Researcher: How does a nanobody grip a surface of acidic side chains, amides and exposed backbone, all of which water already solvates well? That is the problem at this site on an HK97 gp10 family phage protein from Bacillota.

Target sequence: MGIKLEGFVEFTNKLNKSISQVSDVVEDALLDCGNDLQQKSVDITPKDTGTLRGSAFTEAENTSKPSVIVGFDEEYAIFVHENLEAHHPVGQAKFLEQPLNENKDKYVKHIGDKVNDLLNKN

Starting nanobody, numbered sequentially along the chain: QVQLVESGGGLVQAGGSLRLSCAASGRTRTIMGMGWFRQAPGKEREFVAAISKIDGTTYYADSVKGRFTISRDNAKNTVYLQMNSLKPEDTAVYYCAAAERNLLVYTGERQFDYWGQGTQVTVSS

Folding the sequences together gives this model.
């Protein structure tokens, strides 16, 4: 189970002076966001033995479009995530979706700020 | 790709202290935890300590609990091992290691993806 954080690099290719530098900056910013999302998600992930929390990951895709995947590698993760009726002494359902929704504007701003910092150097 | 460089090793008398440092460089944003291992001559490499980036959880081998402290400096991508009350049996090459997956559960050496070259610690009587 996972949610893909795609880069919001809708900047035109005409910013060509640093295409590889822009891609690197976007990837780094996406990793910052993905790592933050993983941390916030894990904090509210239901815990029995910690196995579900320990399966959390953030992974950059090595493609022409920068992206980061945040997810959980346990096959039962989606079942725990979607079951709103379950009682959890620690944590809650929607442990990935809720922090994403709460923080997505911050992530978009972070990515934009990092790209702007790069472009303002020239 | 991540590179790890250890420093701070040396010769110290039993009962003394040393502080090891490990600096990470390269694609350090992919690092979710760091740790220390050691290998004495003729022995297998053994776990010493680890720290999770996510929540700061620390892990220690029983043989070093209460004497060693692992800590990290997020701004410098650096992990430290403060070694107090050193014993001759602590003599080993100490290796820094880094993991791309979180260390909220420690399950062993195979969790670590990158390794340093090691620094010698020698504790004399």
């Amino acid at each position: 189970m996972g949610i893909k954080l795609e880069g919001f690099v809708e900047f035109t290719n005409k910013l060509n002076k640093s295409i590889s530098q822009v891609s690197d900056v976007v990837e780094d910013a996406l990793l910052d966001c993905g790592n933050d999302l993983q941390q916030k998600s894990v904090d509210i992930t239901p815990k029995d033995t910690g196995t579900l929390r320990g399966s959390a990951f953030t992974e950059a895709e090595n493609t022409s479009k920068p992206s980061v995947i945040v997810g959980f590698d346990e096959e039962y993760a989606i079942f725990v995530h979607e079951n709103l009726e379950a009682h959890h002494p620690v944590g809650q359902a929607k442990f990935l979706e809720q922090p994403l929704n709460e923080n997505k504007d911050k992530y978009v701003k972070h990515i934009g700020d990092k790209v702007n910092d790069l472009l303002n150097k020239n | 790709q991540v590179q790890l460089v250890e420093s701070g090793g040396g010769l110290v008398q039993a009962g003394g202290s040393l502080r090891l440092s490990c600096a990470a460089s390269g694609r350090t944003r992919t690092i979710m935890g760091m740790g220390w291992f050691r290998q004495a001559p003729g022995k297998e490499r053994e776990f010493v300590a680890a720290i999770s980036k996510i929540d700061g959880t620390t892990y220690y081998a029983d043989s070093v609990k209460g004497r060693f402290t692992i800590s990290r400096d997020n701004a410098k991508n650096t992990v430290y091992l403060q070694m107090n009350s050193l014993k001759p049996e602590d003599t080993a090459v100490y290796y820094c290691a880094a993991a791309e997956r979180n260390l909220l559960v420690y399950t062993g050496e195979r969790q670590f993806d990158y390794w340093g070259q090691g620094t010698q610690v020698t504790v004399s009587s």

Modeller: Everything said here about binding, structures and outcomes alike, comes from computed predictions rather than measurements.

Researcher: Binder R27 forms a salt bridge with target E27, and L104 rests against target V42 and R53. What do R27S and L104N do?

Modeller: The design ranks far lower than the start, with no reliable placement on the target. Losing a charge pair and a nonpolar contact together may be responsible.

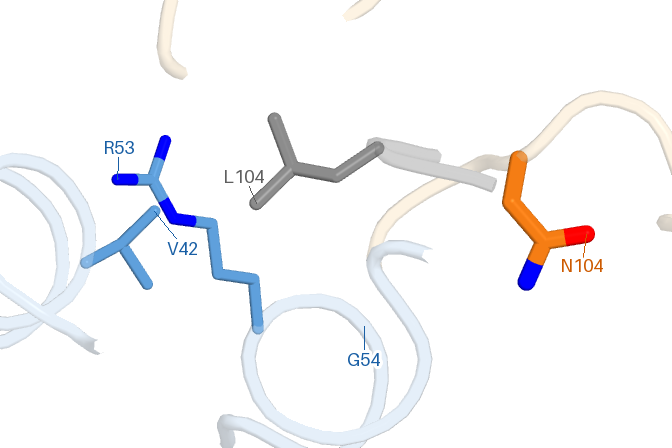
L104N overlaid on the starting pose near target V42, R53 and G54, with the old side chain gray, the new orange and the target's residues blue. These views use one predicted model apiece and draw its polar contacts as dashes; the text counts only contacts that most of the models share.

Researcher: And I54L with N102V? I54 touches target Q38 and Q39, while N102 hydrogen-bonds to target Q38 and the A56 backbone.

Modeller: Far lower than the start, and its pose is uncertain. Valine cannot make asparagine's side-chain hydrogen bonds, a plausible cost.

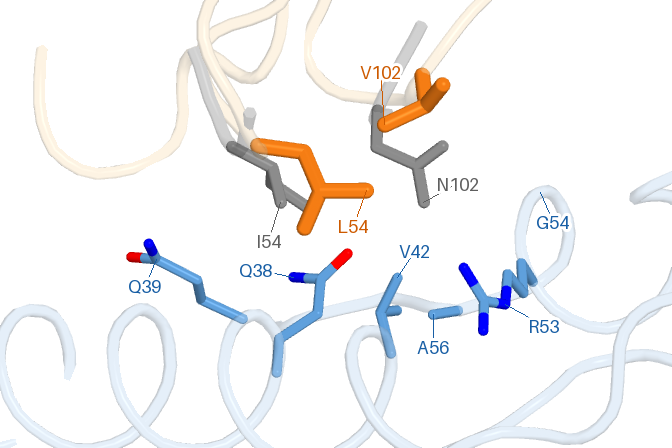
N102V and I54L overlaid on the starting pose near target Q38, Q39 and A56.

Researcher: What about M32Q, E100K and Q111N? M32 grazes target N35 and Q38; the others have no steady partner.

Modeller: This ranks higher and becomes the working design. Q32 hydrogen-bonds to target N35 and the T58 backbone, and K100 meets target E59. The pose shifts, moving binder R29 from target D32 toward D24. Better polar and charge matching probably helps, though no swap is isolated.

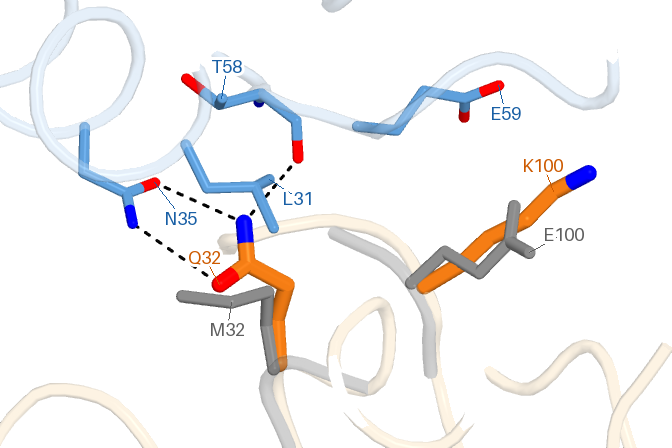
M32Q and E100K near target N35, T58 and E59, with the old binder overlaid on the new pose.

Researcher: R29 now pairs with target D24 and E27, and R101 with target E59 and D73. How do R29Q and R101T fare?

Modeller: They rank far lower than the working design, without a dependable pose. Neutral side chains cannot form those salt bridges, which likely matters.

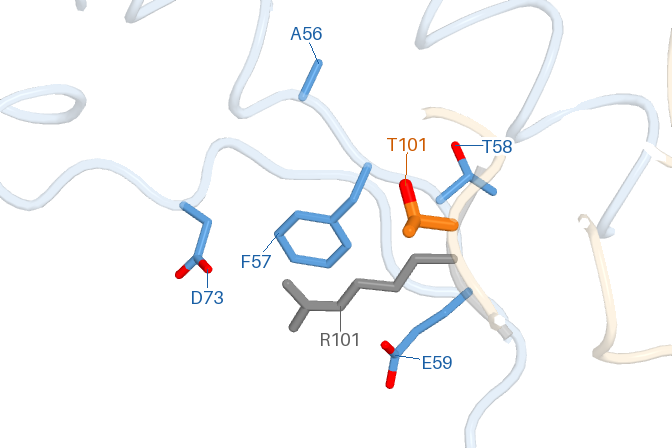
R101T overlaid on the earlier pose near target F57, E59 and D73.

Researcher: Take T30M, Q32L and R101L. T30 touches target A60, Q32 bonds to target N35 and T58, and R101 has its two acids.

Modeller: The ranking falls far lower, and no clear complex emerges. Nonpolar replacements presumably leave the target's polar groups without partners.

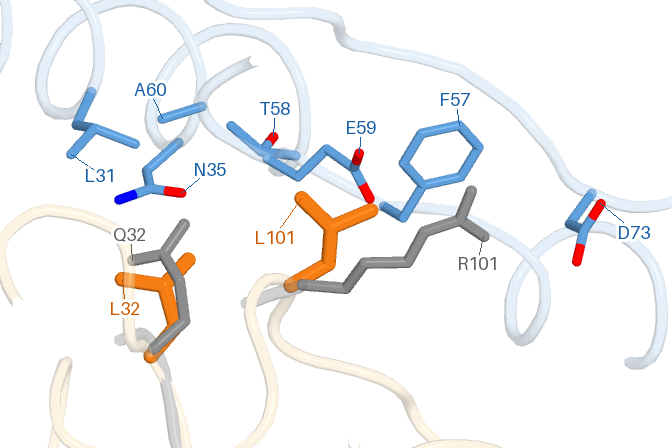
R101L and Q32L overlaid on the earlier pose near target N35, T58, E59 and D73.

Researcher: What of R29I, T30A and I54L? The old residues meet, respectively, the target's acidic helix, A60 and N35.

Modeller: That combination ranks lower. I29 touches only target D28, the other two contacts fade, and binder Q32 loses its bond to target N35. The missing salt bridges may contribute.

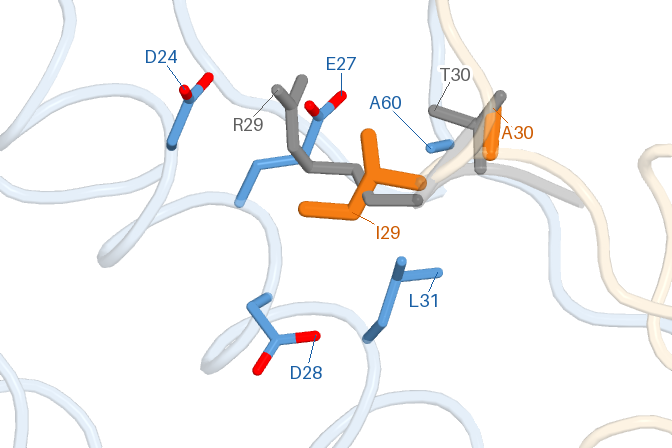
R29I and T30A near target D24, E27, D28 and A60.

Researcher: And T30I with L103R? T30 sits against target A60, while L103 only brushes target A56 and F57.

Modeller: The pair ranks higher and is carried forward. I30 keeps the A60 contact. R103 lies against target F57, pairs with D73 and hydrogen-bonds to the S55 and A56 backbone. Arginine's reach and multiple donors seem to suit this spot, though I30 may share the credit.

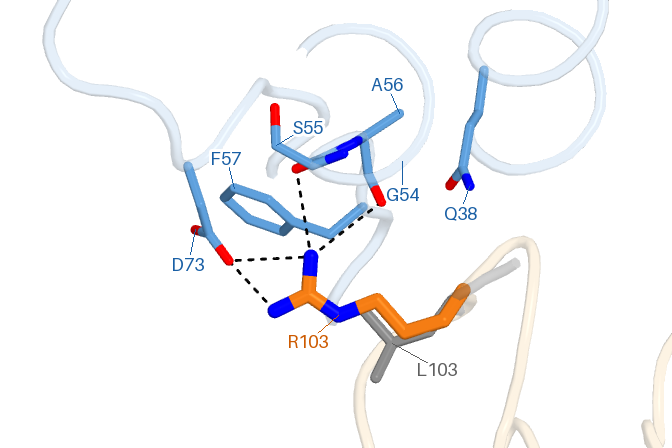
L103R near target S55, A56, F57 and D73.

Researcher: Suppose R103Q replaces that arginine, while I54Y changes the residue touching target N35.

Modeller: It ranks about level, so the working design stays. Y54 keeps that contact and hydrogen-bonds to target Q39, while Q103 hardly reaches the target. Either gain offsets loss, or R103 matters less than its contacts suggest.

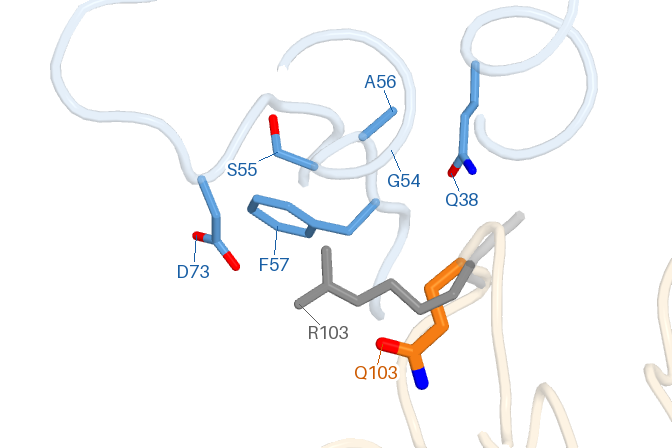
R103Q near target Q38, A56, F57 and D73.

Researcher: Consider I30M, N102S and R103W. I30 touches target A60, N102 bonds to target N35, Q38 and T58, and R103 pairs with target D73.

Modeller: Together they rank lower. S102 bonds to target Q38 and T58 but not N35, W103 lies against target S55 and F57 without a salt bridge, and M30 loosens. Aromatic bulk apparently does not cover these losses.

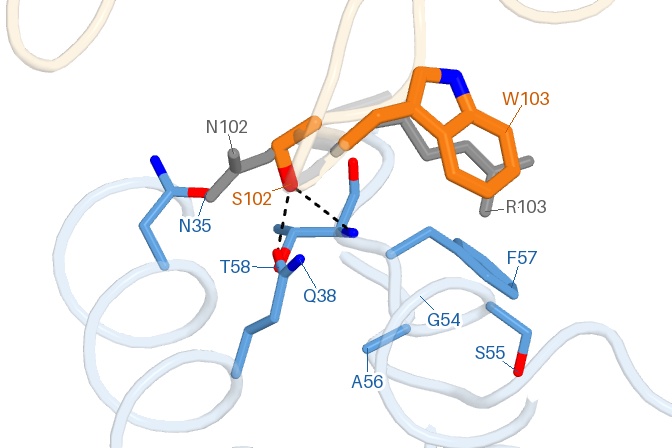
N102S and R103W near target N35, Q38, F57 and T58.

Researcher: What happens with R29M and K100V? R29 forms salt bridges with target D24 and E27, and K100 now has one with target E59.

Modeller: The result ranks far lower. Both replacements still touch those acids, suggesting that charge matters beyond simple contact. Binder L104 also loses target V42 and R53.

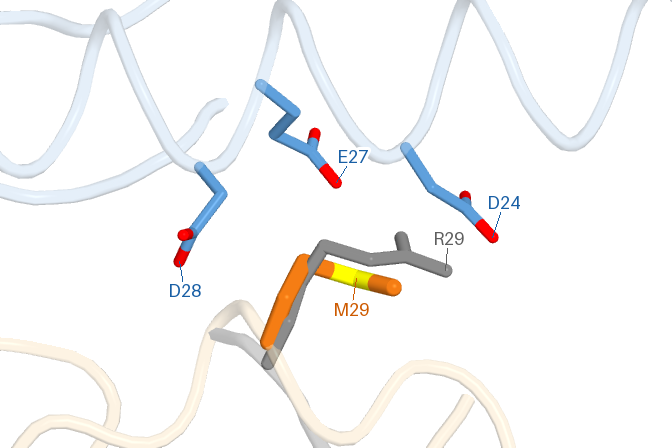
R29M near target D24, E27 and D28.

Researcher: How about D55S, V105S and G108E, where none of the old residues steadily touches the target?

Modeller: This ranks higher, and all three join the working design. The new residues make no lasting contact either, although binder N102 gains a hydrogen bond to target Q38. The contacts do not explain how these swaps help.

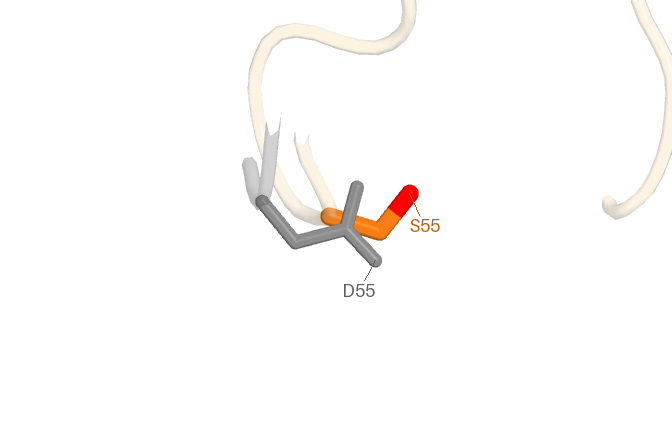
D55S, with no target residue close enough to draw.

Researcher: And R29K with N102V? R29 holds target D24 and E27, and the N102 side chain bonds to target N35 and Q38.

Modeller: Far lower than the new working design. K29 pairs only with target D24, and V102 keeps just the hydrogen bonds made by its backbone. Binder R27 also loses its salt bridge, so the cost may be spread across both loops.

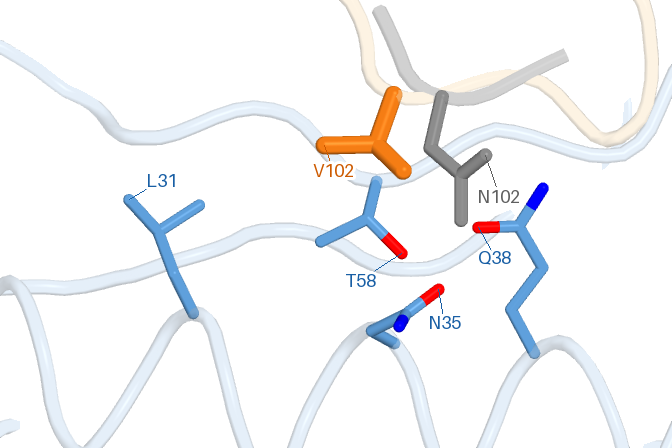
N102V near target N35, Q38 and T58.

Researcher: What about R101V, N102L and R103A? Those CDR3 residues engage target N35, Q38, the F57 to E59 strand and D73.

Modeller: That design ranks far lower and cannot be placed with confidence. Three nonpolar swaps probably dismantle the loop's polar network.

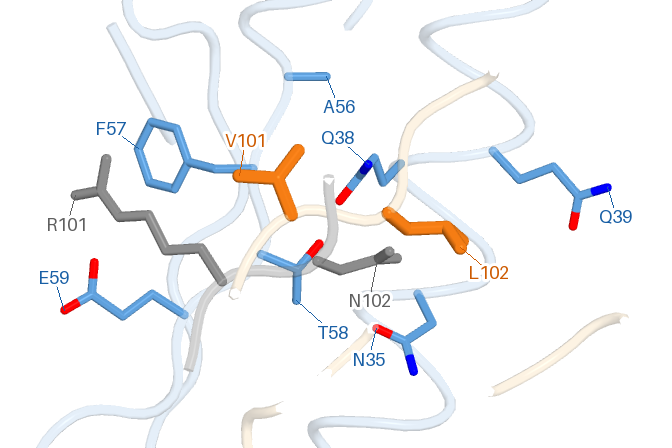
N102L and R101V near target N35, Q38, F57 and E59.

Researcher: Take R27N, R29K and R103T. R27 holds target E27 and the E61 backbone, R29 its two helix acids, and R103 target S55, F57 and D73.

Modeller: These rank far lower. K29 keeps both salt bridges here, but N27 has no steady partner and T103 only skims the surface. That points tentatively to positions 27 and 103.

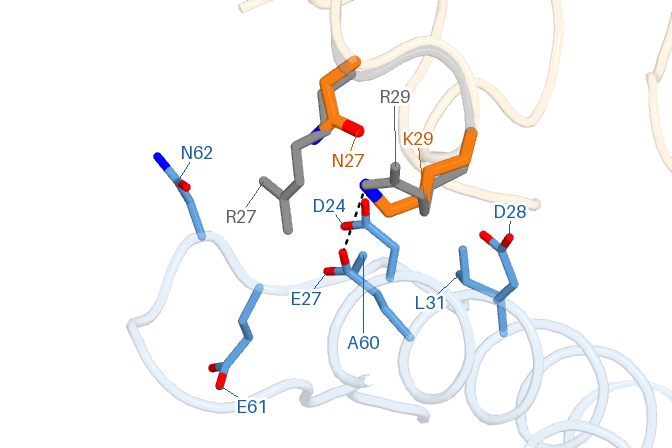
R29K and R27N near target D24, E27, D28 and E61.

Researcher: I54 touches target N35, and L104 leans on target R53. What comes of I54H and L104N?

Modeller: A lower ranking. H54 keeps its contact, but N104 scarcely reaches target R53, and binder R103 loses target S55 and F57. Leucine may help seat the loop.

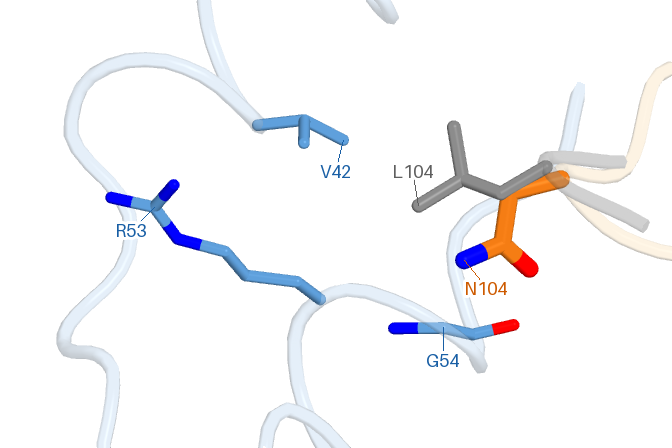
L104N near target V42, R53 and G54.

Researcher: And I30K, R101V and N102W? I30 meets target A60, R101 target E59 and D73, and N102 target N35 and Q38.

Modeller: They rank far lower, leaving the pose unresolved. Lost salt bridges and a bulky ring replacing a small amide are both plausible causes.

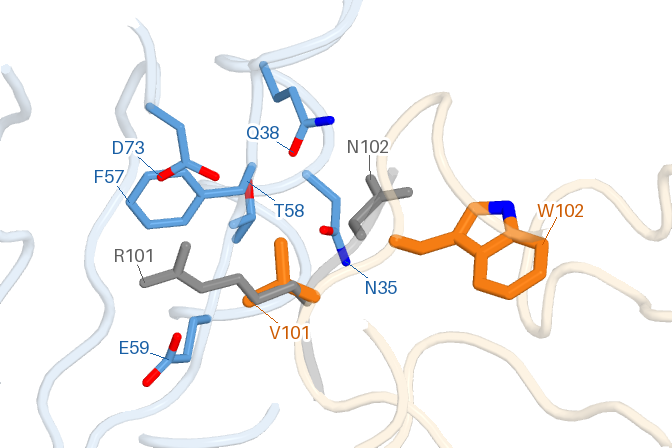
N102W and R101V overlaid on the earlier pose near target N35, Q38, E59 and D73.

Researcher: What do K100Y, R103K and L104P do? The old residues pair with target E59 and D73 and touch target R53, respectively.

Modeller: The design ranks far lower. K103 keeps the D73 salt bridge, but Y100 touches target E59 without one, and P104 moves to target G54 and A56. The lost charge or proline's backbone constraint could be responsible.

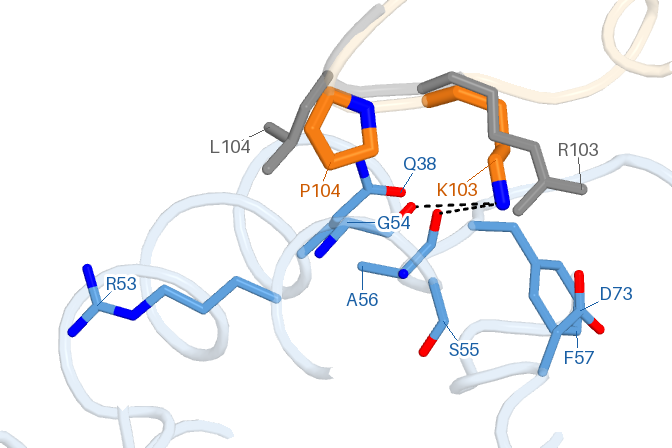
R103K and L104P near target R53, G54, A56 and D73.

Researcher: Which design ranks highest overall?

Modeller: The one carrying T30I, M32Q, D55S, E100K, L103R, V105S, G108E and Q111N. It ranks far higher than the start, with a confidently predicted interface.

Its sequence: QVQLVESGGGLVQAGGSLRLSCAASGRTRIIQGMGWFRQAPGKEREFVAAISKISGTTYYADSVKGRFTISRDNAKNTVYLQMNSLKPEDTAVYYCAAAKRNRLSYTEERNFDYWGQGTQVTVSS

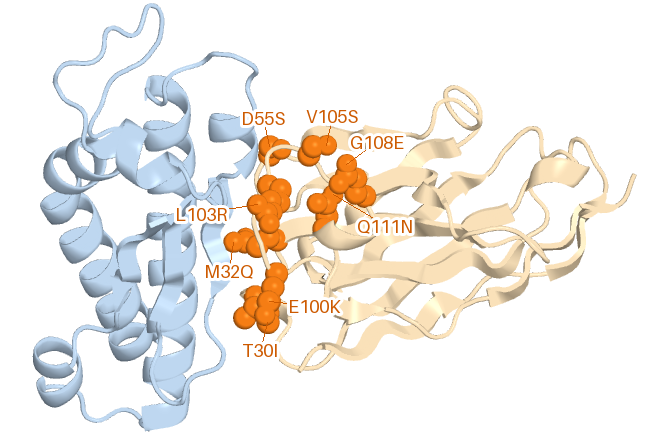
The final complex, with the target pale blue, the binder pale orange and side chains that differ from the start as orange spheres.

Researcher: So what does this target want from a binder?

Modeller: The predictions favor long, positive side chains facing its acids: binder R27 and R29 at the helix bearing target D24 and E27, and binder K100, R101 and R103 around target E59 and D73. Position 103 has some latitude, since glutamine there ranks level when paired with Y54.

Between those patches, they favor amides at binder Q32 and N102, which together hydrogen-bond to target N35, Q38 and the T58 backbone. Binder I30, I54 and L104 add nonpolar contact with target A60, N35 and R53.

They disfavor trading the salt bridges or central amides for hydrophobic side chains, even when contact survives, and replacing L104 with asparagine or proline. Because the swaps always come in groups, this overall pattern is better supported than any single residue's role.